A tryptophan sits on a loop of the target, a nucleotidyltransferase domain-containing protein from an Anaerolineales bacterium, just ahead of a serine and an aspartate. The starting antibody Fv meets this loop with its heavy chain (HC), while its light chain (LC) lies against a helix bearing another tryptophan. All structures and changes in binding described here are computed, not measured.

Target: MVAQPILDNIQRYIHALEQHGLSVSQVALFGSYASGQTNEWSDIDLIVISPSFDGSVSIEDVNLLWHTTLEVDNRIEPIACGQKQWQEDMVTPLLNVARREGIVIKPVAEPA

Starting design: VH: QVQLVQSGGGLVKPGGSLRLSCAASGFTLSSLHMSWIRQAPGKGLEWVSDIYSDESYTEYADFVKGRLTISRDNVKNSMYLHMNSLRVEDTAVYYCARLSHPRPVWGQGTLVTVSA VL: EIVMTQSPGTLSLSPGETATLSCRASQMYSFSPAAWYQQRRGQAPRLLIYGFTIRATDTPDRFRGSGSGTDFILTISRLEPEDFAVYYCQYKNLLPTTFGQGTKLEIK

The two are predicted to dock like this:
Amino acid sequence: MVAQPILDNIQRYIHALEQHGLSVSQVALFGSYASGQTNEWSDIDLIVISPSFDGSVSIEDVNLLWHTTLEVDNRIEPIACGQKQWQEDMVTPLLNVARREGIVIKPVAEPA
Amino acid sequence: QVQLVQSGGGLVKPGGSLRLSCAASGFTLSSLHMSWIRQAPGKGLEWVSDIYSDESYTEYADFVKGRLTISRDNVKNSMYLHMNSLRVEDTAVYYCARLSHPRPVWGQGTLVTVSA
Amino acid sequence: EIVMTQSPGTLSLSPGETATLSCRASQMYSFSPAAWYQQRRGQAPRLLIYGFTIRATDTPDRFRGSGSGTDFILTISRLEPEDFAVYYCQYKNLLPTTFGQGTKLEIK
Repeated sequence: MVAQPILDNIQRYIHALEQHGLSVSQVALFGSYASGQTNEWSDIDLIVISPSFDGSVSIEDVNLLWHTTLEVDNRIEPIACGQKQWQEDMVTPLLNVARREGIVIKPVAEPA
Repeated sequence: QVQLVQSGGGLVKPGGSLRLSCAASGFTLSSLHMSWIRQAPGKGLEWVSDIYSDESYTEYADFVKGRLTISRDNVKNSMYLHMNSLRVEDTAVYYCARLSHPRPVWGQGTLVTVSA
Repeated sequence: EIVMTQSPGTLSLSPGETATLSCRASQMYSFSPAAWYQQRRGQAPRLLIYGFTIRATDTPDRFRGSGSGTDFILTISRLEPEDFAVYYCQYKNLLPTTFGQGTKLEIK
């Protein structure tokens, strides 16, 4: 169960990424905030899933993810993942943990 | 004050056992990703083990698999490295750490010496 | 398994010079950013750079991270006496958290 202020920060993070030109399909929240056992030192662990990361992830892509945390919430610890990799990679332990124990969050539109 | 305070090291003979302790102060260890890292004298940093948020996933370096066990005690706000069948090459300073970015926390290190 | 290879093993320079330290990953990681740690004698490692290029709190401006492909560079301009230490690169991932073998920066 994820507290609403955390969900709001995640949505603001997704929106900021989209404003910088990244197409975000969804994010997977895992770790402390997905389990609900948190303190002020807990990271917001996110897998950022995008078709833009299919094939490869550049240093510029990773810089975008990390620099955008400074705009929104620096507890966010982002990991780039392609849409194809999220769908098909069943051997990478982090992805399996995130699918099993995490919470998938899809972008919501900003109110007009 | 956020810190990790380590204890439990010492001298042990080959084949022996030790339990290393790592107590958190100023933050709660439970549900955090935590690591053990070691450093042999004059050598580099070497990952040993991870424990994840709900303890359902632990991971070990190949050179320690089957001999070392990581665990966490939420009541004592501590984690442990249970070391068995120790070898001379396990001699190192052992660090517990939270390796998150941007805010890592490292313990002060605990020396383990394995010598006949 | 991902291997991190640092070069050079030892770099001998004088204060005021510029150090260039390299780290190469055996394959590209999409999951984890590169980070750089400094370890001074008798101390635990200290985070300098994360997210490839972001300076950690209290890291001086003279420390700069950069990279291309699987090659990651730490540049230290205008070396100060306290900068002579061992430097480790790190990739944090699922399998396992990986450190390079270190580069010792020593006074010439």

Numbering runs sequentially along each chain. Binder residues are marked HC or LC, and unmarked residues belong to the target. Each trial is compared with the parent sequence, the best design up to that point.

## Trial 1: Serines in the light chain

What does LC P33S/L95S do? LC P33 rests on W66, and LC L95 on P93.

Result: Computed binding goes up, and both edits enter the parent sequence. LC S33 only grazes V62 and W66, and LC S95 makes no lasting contact. Nearby, the LC S32 backbone gains a hydrogen bond to W66, and HC V105 reaches W41. Removing proline may let the LC loop settle differently, though neither edit is tested alone.

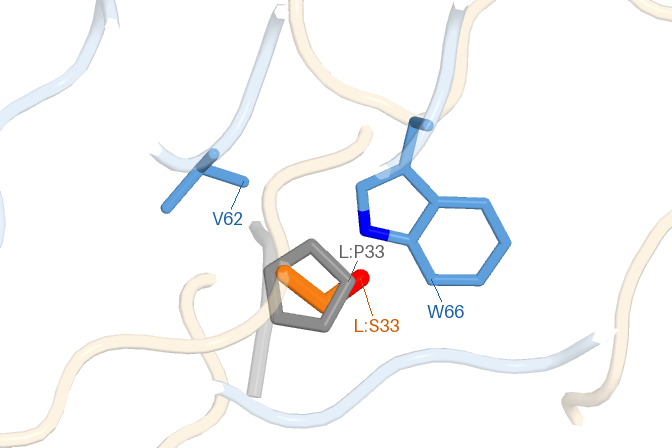
LC P33S beside V62 and W66, with the old side chain gray, the new one orange and target residues blue. These views use one predicted model apiece and draw its polar contacts as dashes; some don't hold up in repeat predictions, and the text doesn't count them.

## Trial 2: A smaller ring

How does HC Y57H fare? The tyrosine lies against P93 and V97.

Result: The design ranks about level, so the parent sequence stays. Histidine only brushes V97, while LC F31 gains a backbone hydrogen bond with A80, which may offset the lost packing.

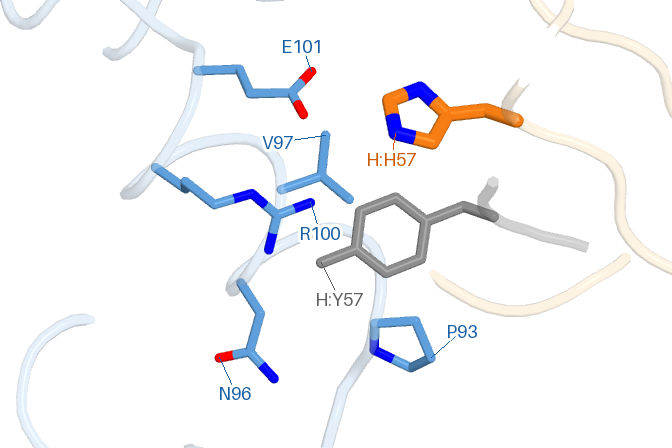
HC Y57H near target P93, V97 and E101.

## Trial 3: Removing a hydroxyl

What follows from HC S31G? The serine hydrogen-bonds to the Q37 backbone and, through its own backbone, to S32.

Result: Computed binding is essentially unchanged, and the edit is not kept. Glycine hardly meets S32, suggesting that those bonds contribute little overall.

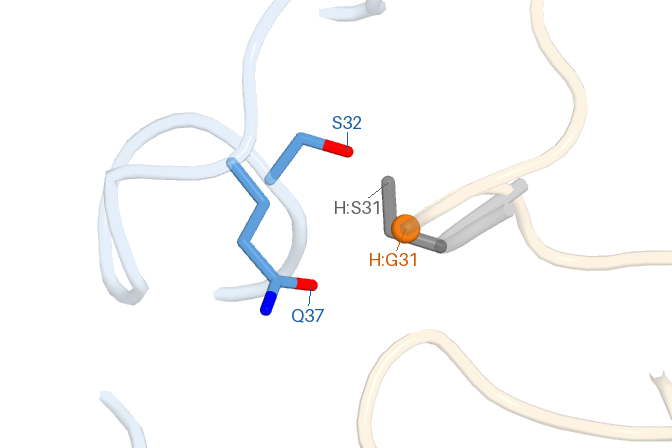
HC S31G beside target S32 and Q37.

## Trial 4: A pair of tyrosines

What happens with LC I54Y/L94Y? LC I54 contacts W66, H67 and L70, and LC L94 contacts I79 and L95.

Result: The design scores far below the parent sequence. LC Y54 keeps its neighbors and adds hydrogen bonds to H67 and the N63 backbone, while LC Y94 shifts to T92 and L94. However, LC S32 loses W66 and I79, and HC V105 loses W41. The larger rings may push the surrounding loops out of place.

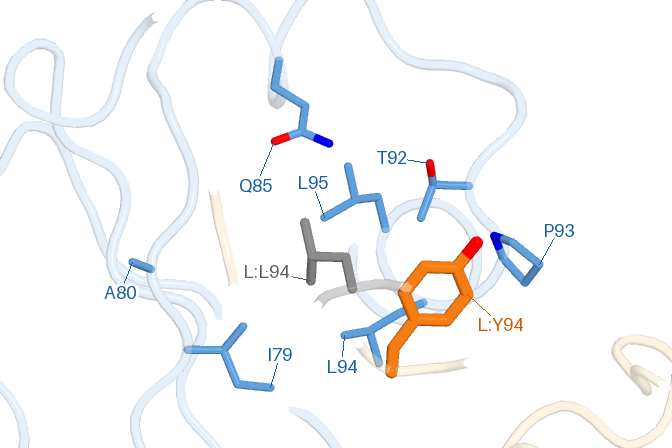
LC L94Y among target I79, T92, L94 and L95.

## Trial 5: Leucine to phenylalanine

What is the effect of HC L32F? The leucine lightly touches S32, W41 and S42.

Result: The edit is predicted to destabilize the complex. Phenylalanine packs against S42, but HC F27 leaves W41, HC T28 loses its bond to N39, and HC R98 loses its salt bridge with D43. The ring probably crowds this loop.

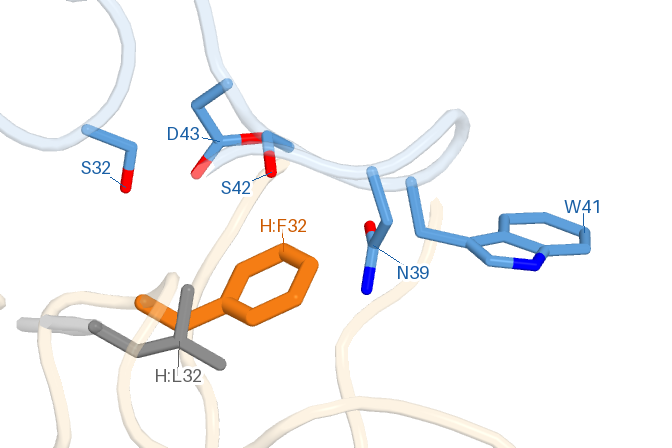
HC L32F beside target W41, S42 and D43.

## Trial 6: Proline to arginine

How does HC P102R change things? This CDR-H3 proline makes only faint contact with N74.

Result: Computed binding goes up sharply, and the edit joins the parent sequence. Arginine forms a salt bridge with D43, hydrogen-bonds to the W41 and S42 backbone, and lies along N74 and R75. Its long, positive side chain seems well matched to an acidic group flanked by backbone carbonyls.

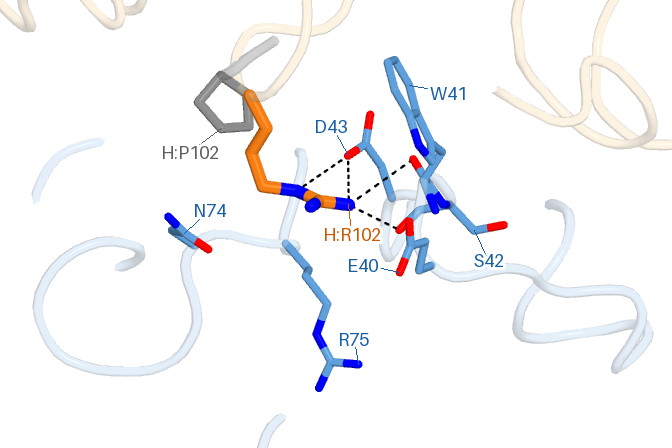
HC P102R with target W41, S42, D43, N74 and R75.

## Trial 7: Exchanging aromatics

What comes of HC F27L/Y57Q with LC F31W? HC F27 touches W41, HC Y57 covers P93, L94 and V97, and LC F31 meets V62.

Result: The design ranks far lower. HC L27 loses steady contact, HC Q57 keeps only V97, and LC W31 skims V57, V62 and A80. Packing thins at every edited position, a likely cause that cannot be assigned to one edit.

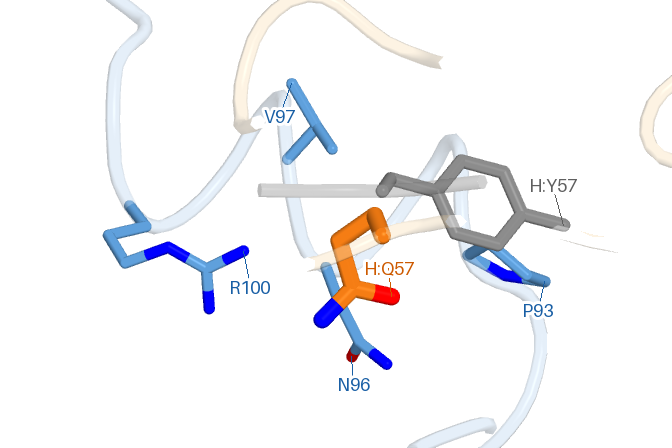
HC Y57Q near target P93 and V97, with the old binder superimposed on the new pose.

## Trial 8: Glycine, lysine and proline

How does HC R102G with LC Y29K/S33P compare? HC R102 engages D43 and its surroundings, LC Y29 grazes G55, S56 and Q85, and LC S33 now rests on W66.

Result: The combination underperforms badly in silico. HC G102 offers just a backbone hydrogen bond to E77, LC K29 finds no stable partner, and LC P33 still touches W66. Losing the arginine's bonds plausibly explains part of the drop.

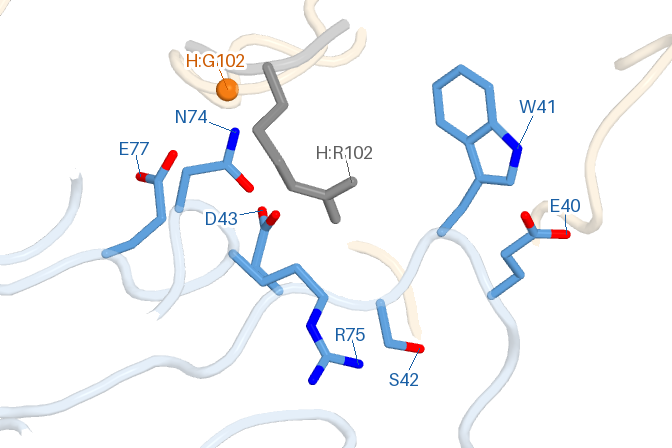
HC R102G near target W41, D43 and E77.

## Trial 9: Edits across both chains

What does HC F27S with LC F31Y/L94P do? The original residues contact W41, V62 and the I79–L95 patch, respectively.

Result: Computed binding goes down steeply. HC S27 trades W41 for a hydrogen bond to N39, LC Y31 moves to I79, and LC P94 meets L94. The new contacts apparently fail to replace the original hydrophobic ones.

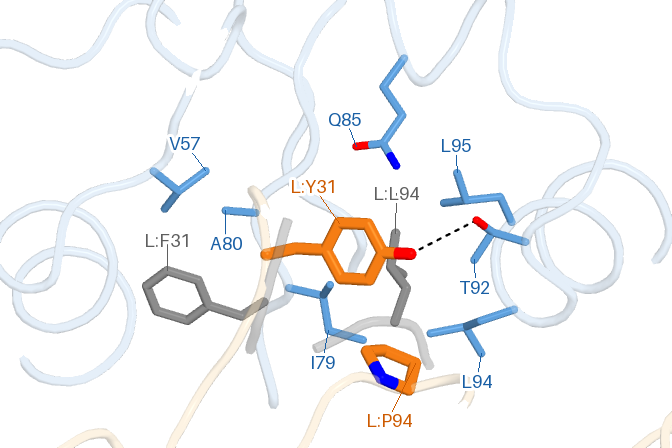
LC F31Y/L94P near target V57, I79, L94 and L95.

## Trial 10: Polar residues at the helix

What happens with LC Y50Q/F52S? Framework residue LC Y50 lies against W66, and LC F52 against I59.

Result: This variant scores well below the parent sequence. Glutamine still reaches W66, but serine only brushes I59, V62 and N63, and HC hydrogen bonds to Q37 and N39 disappear. This largely hydrophobic helix face may need the cover that rings provide.

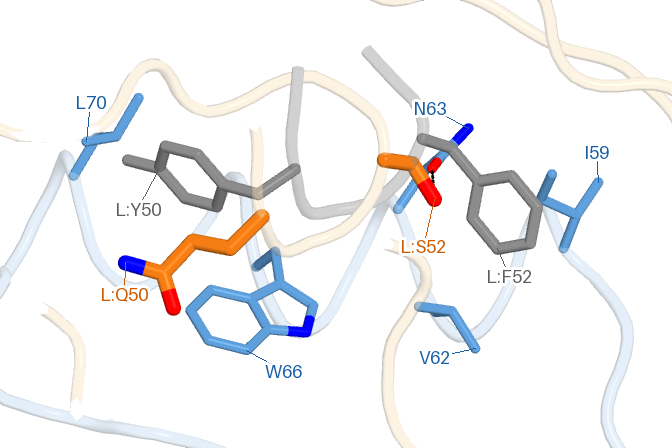
LC Y50Q/F52S against target I59, V62, N63 and W66.

## Trial 11: Smaller side chains

How does HC S31G/D54S with LC T53S fare? HC S31 contacts Q37, HC D54 sits close to the similarly charged E101, and LC T53 hydrogen-bonds to N63 and H67.

Result: The design ranks higher and becomes the parent sequence. HC G31 bonds to S32 through its backbone, HC S54 barely reaches E101, and LC S53 keeps the threonine's bonds. Relief of charge repulsion is a plausible reason, since HC S31G alone was neutral earlier, but HC D54S is not isolated.

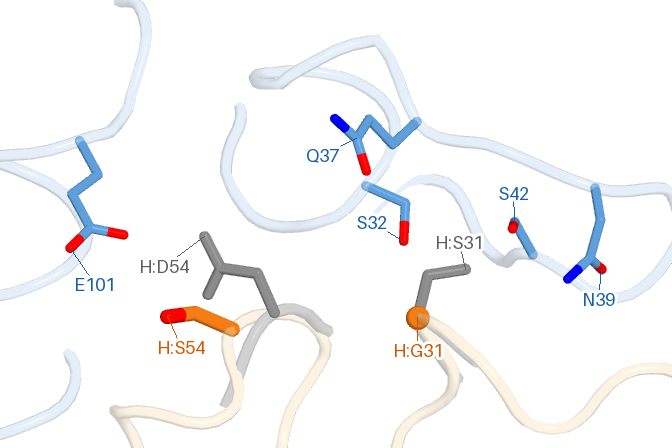
HC S31G/D54S with target S32, Q37 and E101.

## Trial 12: Glutamates and an isoleucine

What about HC S54E/Y57I with LC S53E? HC S54 grazes E101, HC Y57 covers P93, L94 and V97 and bonds to the L94 backbone, and LC S53 bonds to N63 and H67.

Result: Predicted binding goes down. LC E53 preserves its bonds, but HC E54 puts negative charge back beside E101, and HC I57 retains only V97. Repulsion and reduced packing could both contribute.

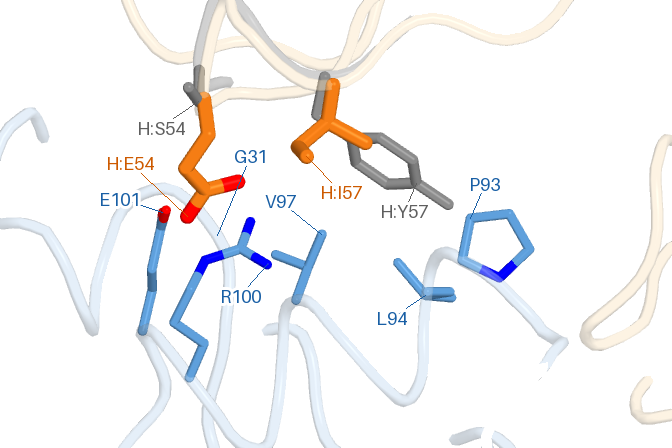
HC S54E/Y57I near target P93, L94, V97 and E101.

## Trial 13: One arginine out, another in

What is the effect of HC R103Y with LC G51R? HC R103 pairs with E40 and rests on W41, while LC G51 lightly touches V62, N63 and W66.

Result: The pair is predicted to destabilize the complex strongly. HC Y103 keeps W41 but cannot form the salt bridge. LC R51 presses on W66, and LC S32 loses its bond to A80. Lost charge pairing and crowding at the helix are both possible causes.

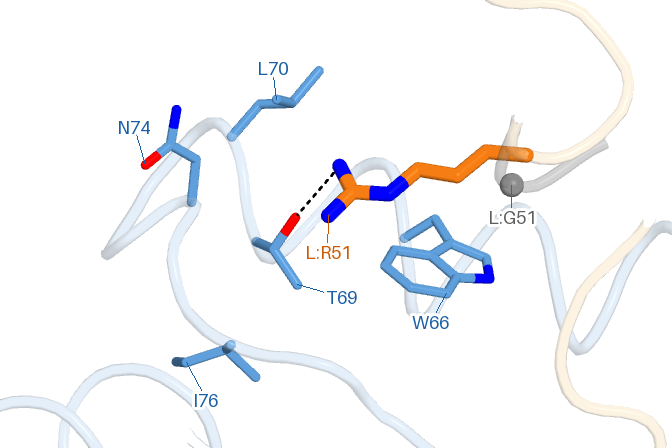
LC G51R near target W66, L70 and N74.

## Trial 14: Arginine to glycine

What does HC R102G do alone? The arginine links W41, S42 and D43 with N74 and R75.

Result: The variant underperforms the parent sequence in silico. Glycine makes no lasting contact, and although HC S100 and HC H101 gain hydrogen bonds to E77, LC K92 loses its salt bridge there. With proline and glycine both ranking below arginine, the benefit appears to come from the side chain itself, beyond simply removing proline.

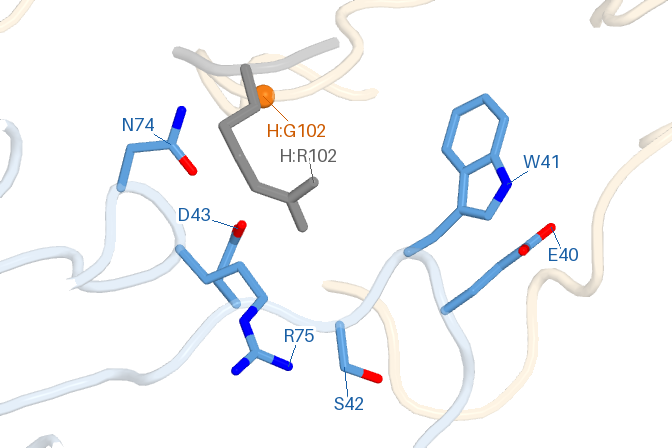
HC R102G with target W41, S42, D43 and R75.

## Trial 15: Glycine to isoleucine

How does LC G51I fare? The glycine just skims V62, N63 and W66.

Result: Computed binding goes down markedly. Isoleucine packs against W66 and H67, yet HC Y57, HC S100 and HC H101 lose hydrogen bonds to L94, D43 and N74, respectively. A side chain here may act as a wedge that shifts the whole Fv.

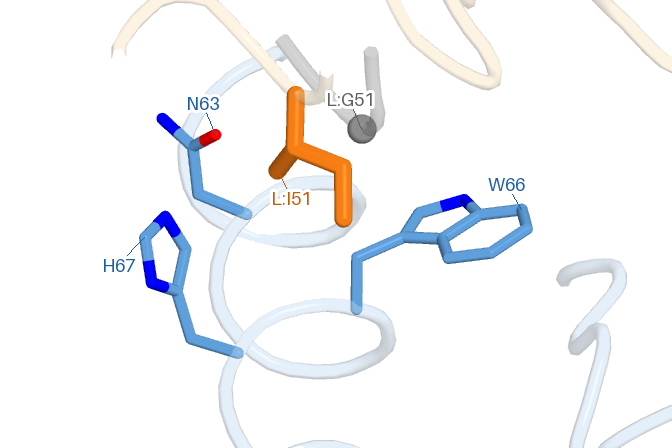
LC G51I against target N63, W66 and H67.

## Trial 16: Light-chain loops

What follows from LC Y29P/G51S/S53T? LC Y29 grazes G55 and Q85, LC G51 sits by the W66 helix, and LC S53 bonds to N63 and H67.

Result: The design ranks much lower. LC P29 brushes V57, LC S51 contacts W66, and LC T53 loses the hydrogen bonds. Threonine made those bonds in earlier designs, so even serine at LC 51 may displace the loop, though the proline could share the blame.

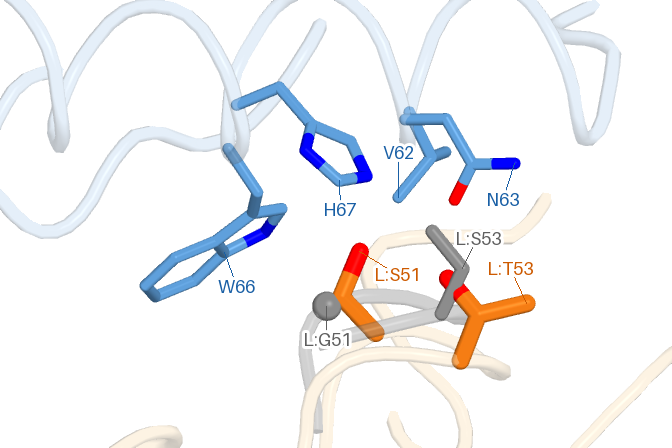
LC G51S/S53T beside target V62, N63, W66 and H67.

## What this target wants

The best design comes from trial 11 and carries HC S31G/D54S/P102R and LC P33S/T53S/L95S. It ranks far above the start, and its predicted interface is confident.

Final design: VH: QVQLVQSGGGLVKPGGSLRLSCAASGFTLSGLHMSWIRQAPGKGLEWVSDIYSSESYTEYADFVKGRLTISRDNVKNSMYLHMNSLRVEDTAVYYCARLSHRRPVWGQGTLVTVSA VL: EIVMTQSPGTLSLSPGETATLSCRASQMYSFSSAAWYQQRRGQAPRLLIYGFSIRATDTPDRFRGSGSGTDFILTISRLEPEDFAVYYCQYKNLSPTTFGQGTKLEIK

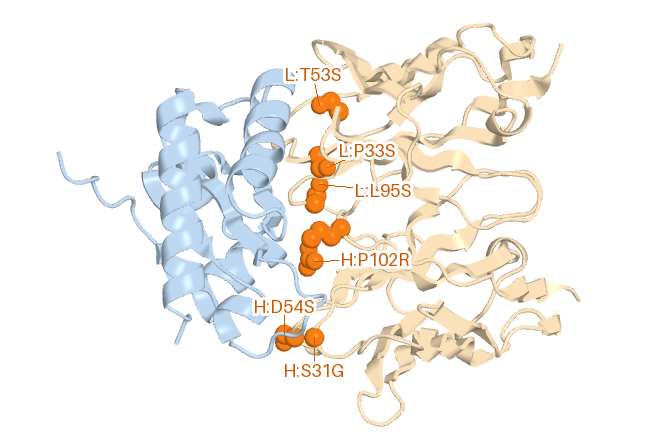
The final complex, with the target pale blue, the binder pale orange and side chains that differ from the start as orange spheres.

The predictions favor positive charge at the E40–D43 loop. Arginine at HC 102 has the clearest support, joining HC R98 at D43 while HC R103 pairs with E40. Hydrophobic HC V2, F27, L32 and V105 surround W41.

Along the W66 helix, they favor rings at LC 50 and 52, isoleucine at LC 54, serines at LC 33 and 53, and glycine at LC 51. LC F31 and LC L94 cover nearby hydrophobic patches, and LC K92 pairs with E77. Most of these preferences rest on combined edits or modelled contacts alone. HC 31 tolerates glycine, and HC 57 accepts histidine as well as tyrosine.

They disfavor a side chain at LC 51, phenylalanine at HC 32 and, less certainly, an acidic residue at HC 54 facing E101. Added bulk repeatedly makes local contacts while established ones disappear elsewhere, so judge each edit by the whole interface.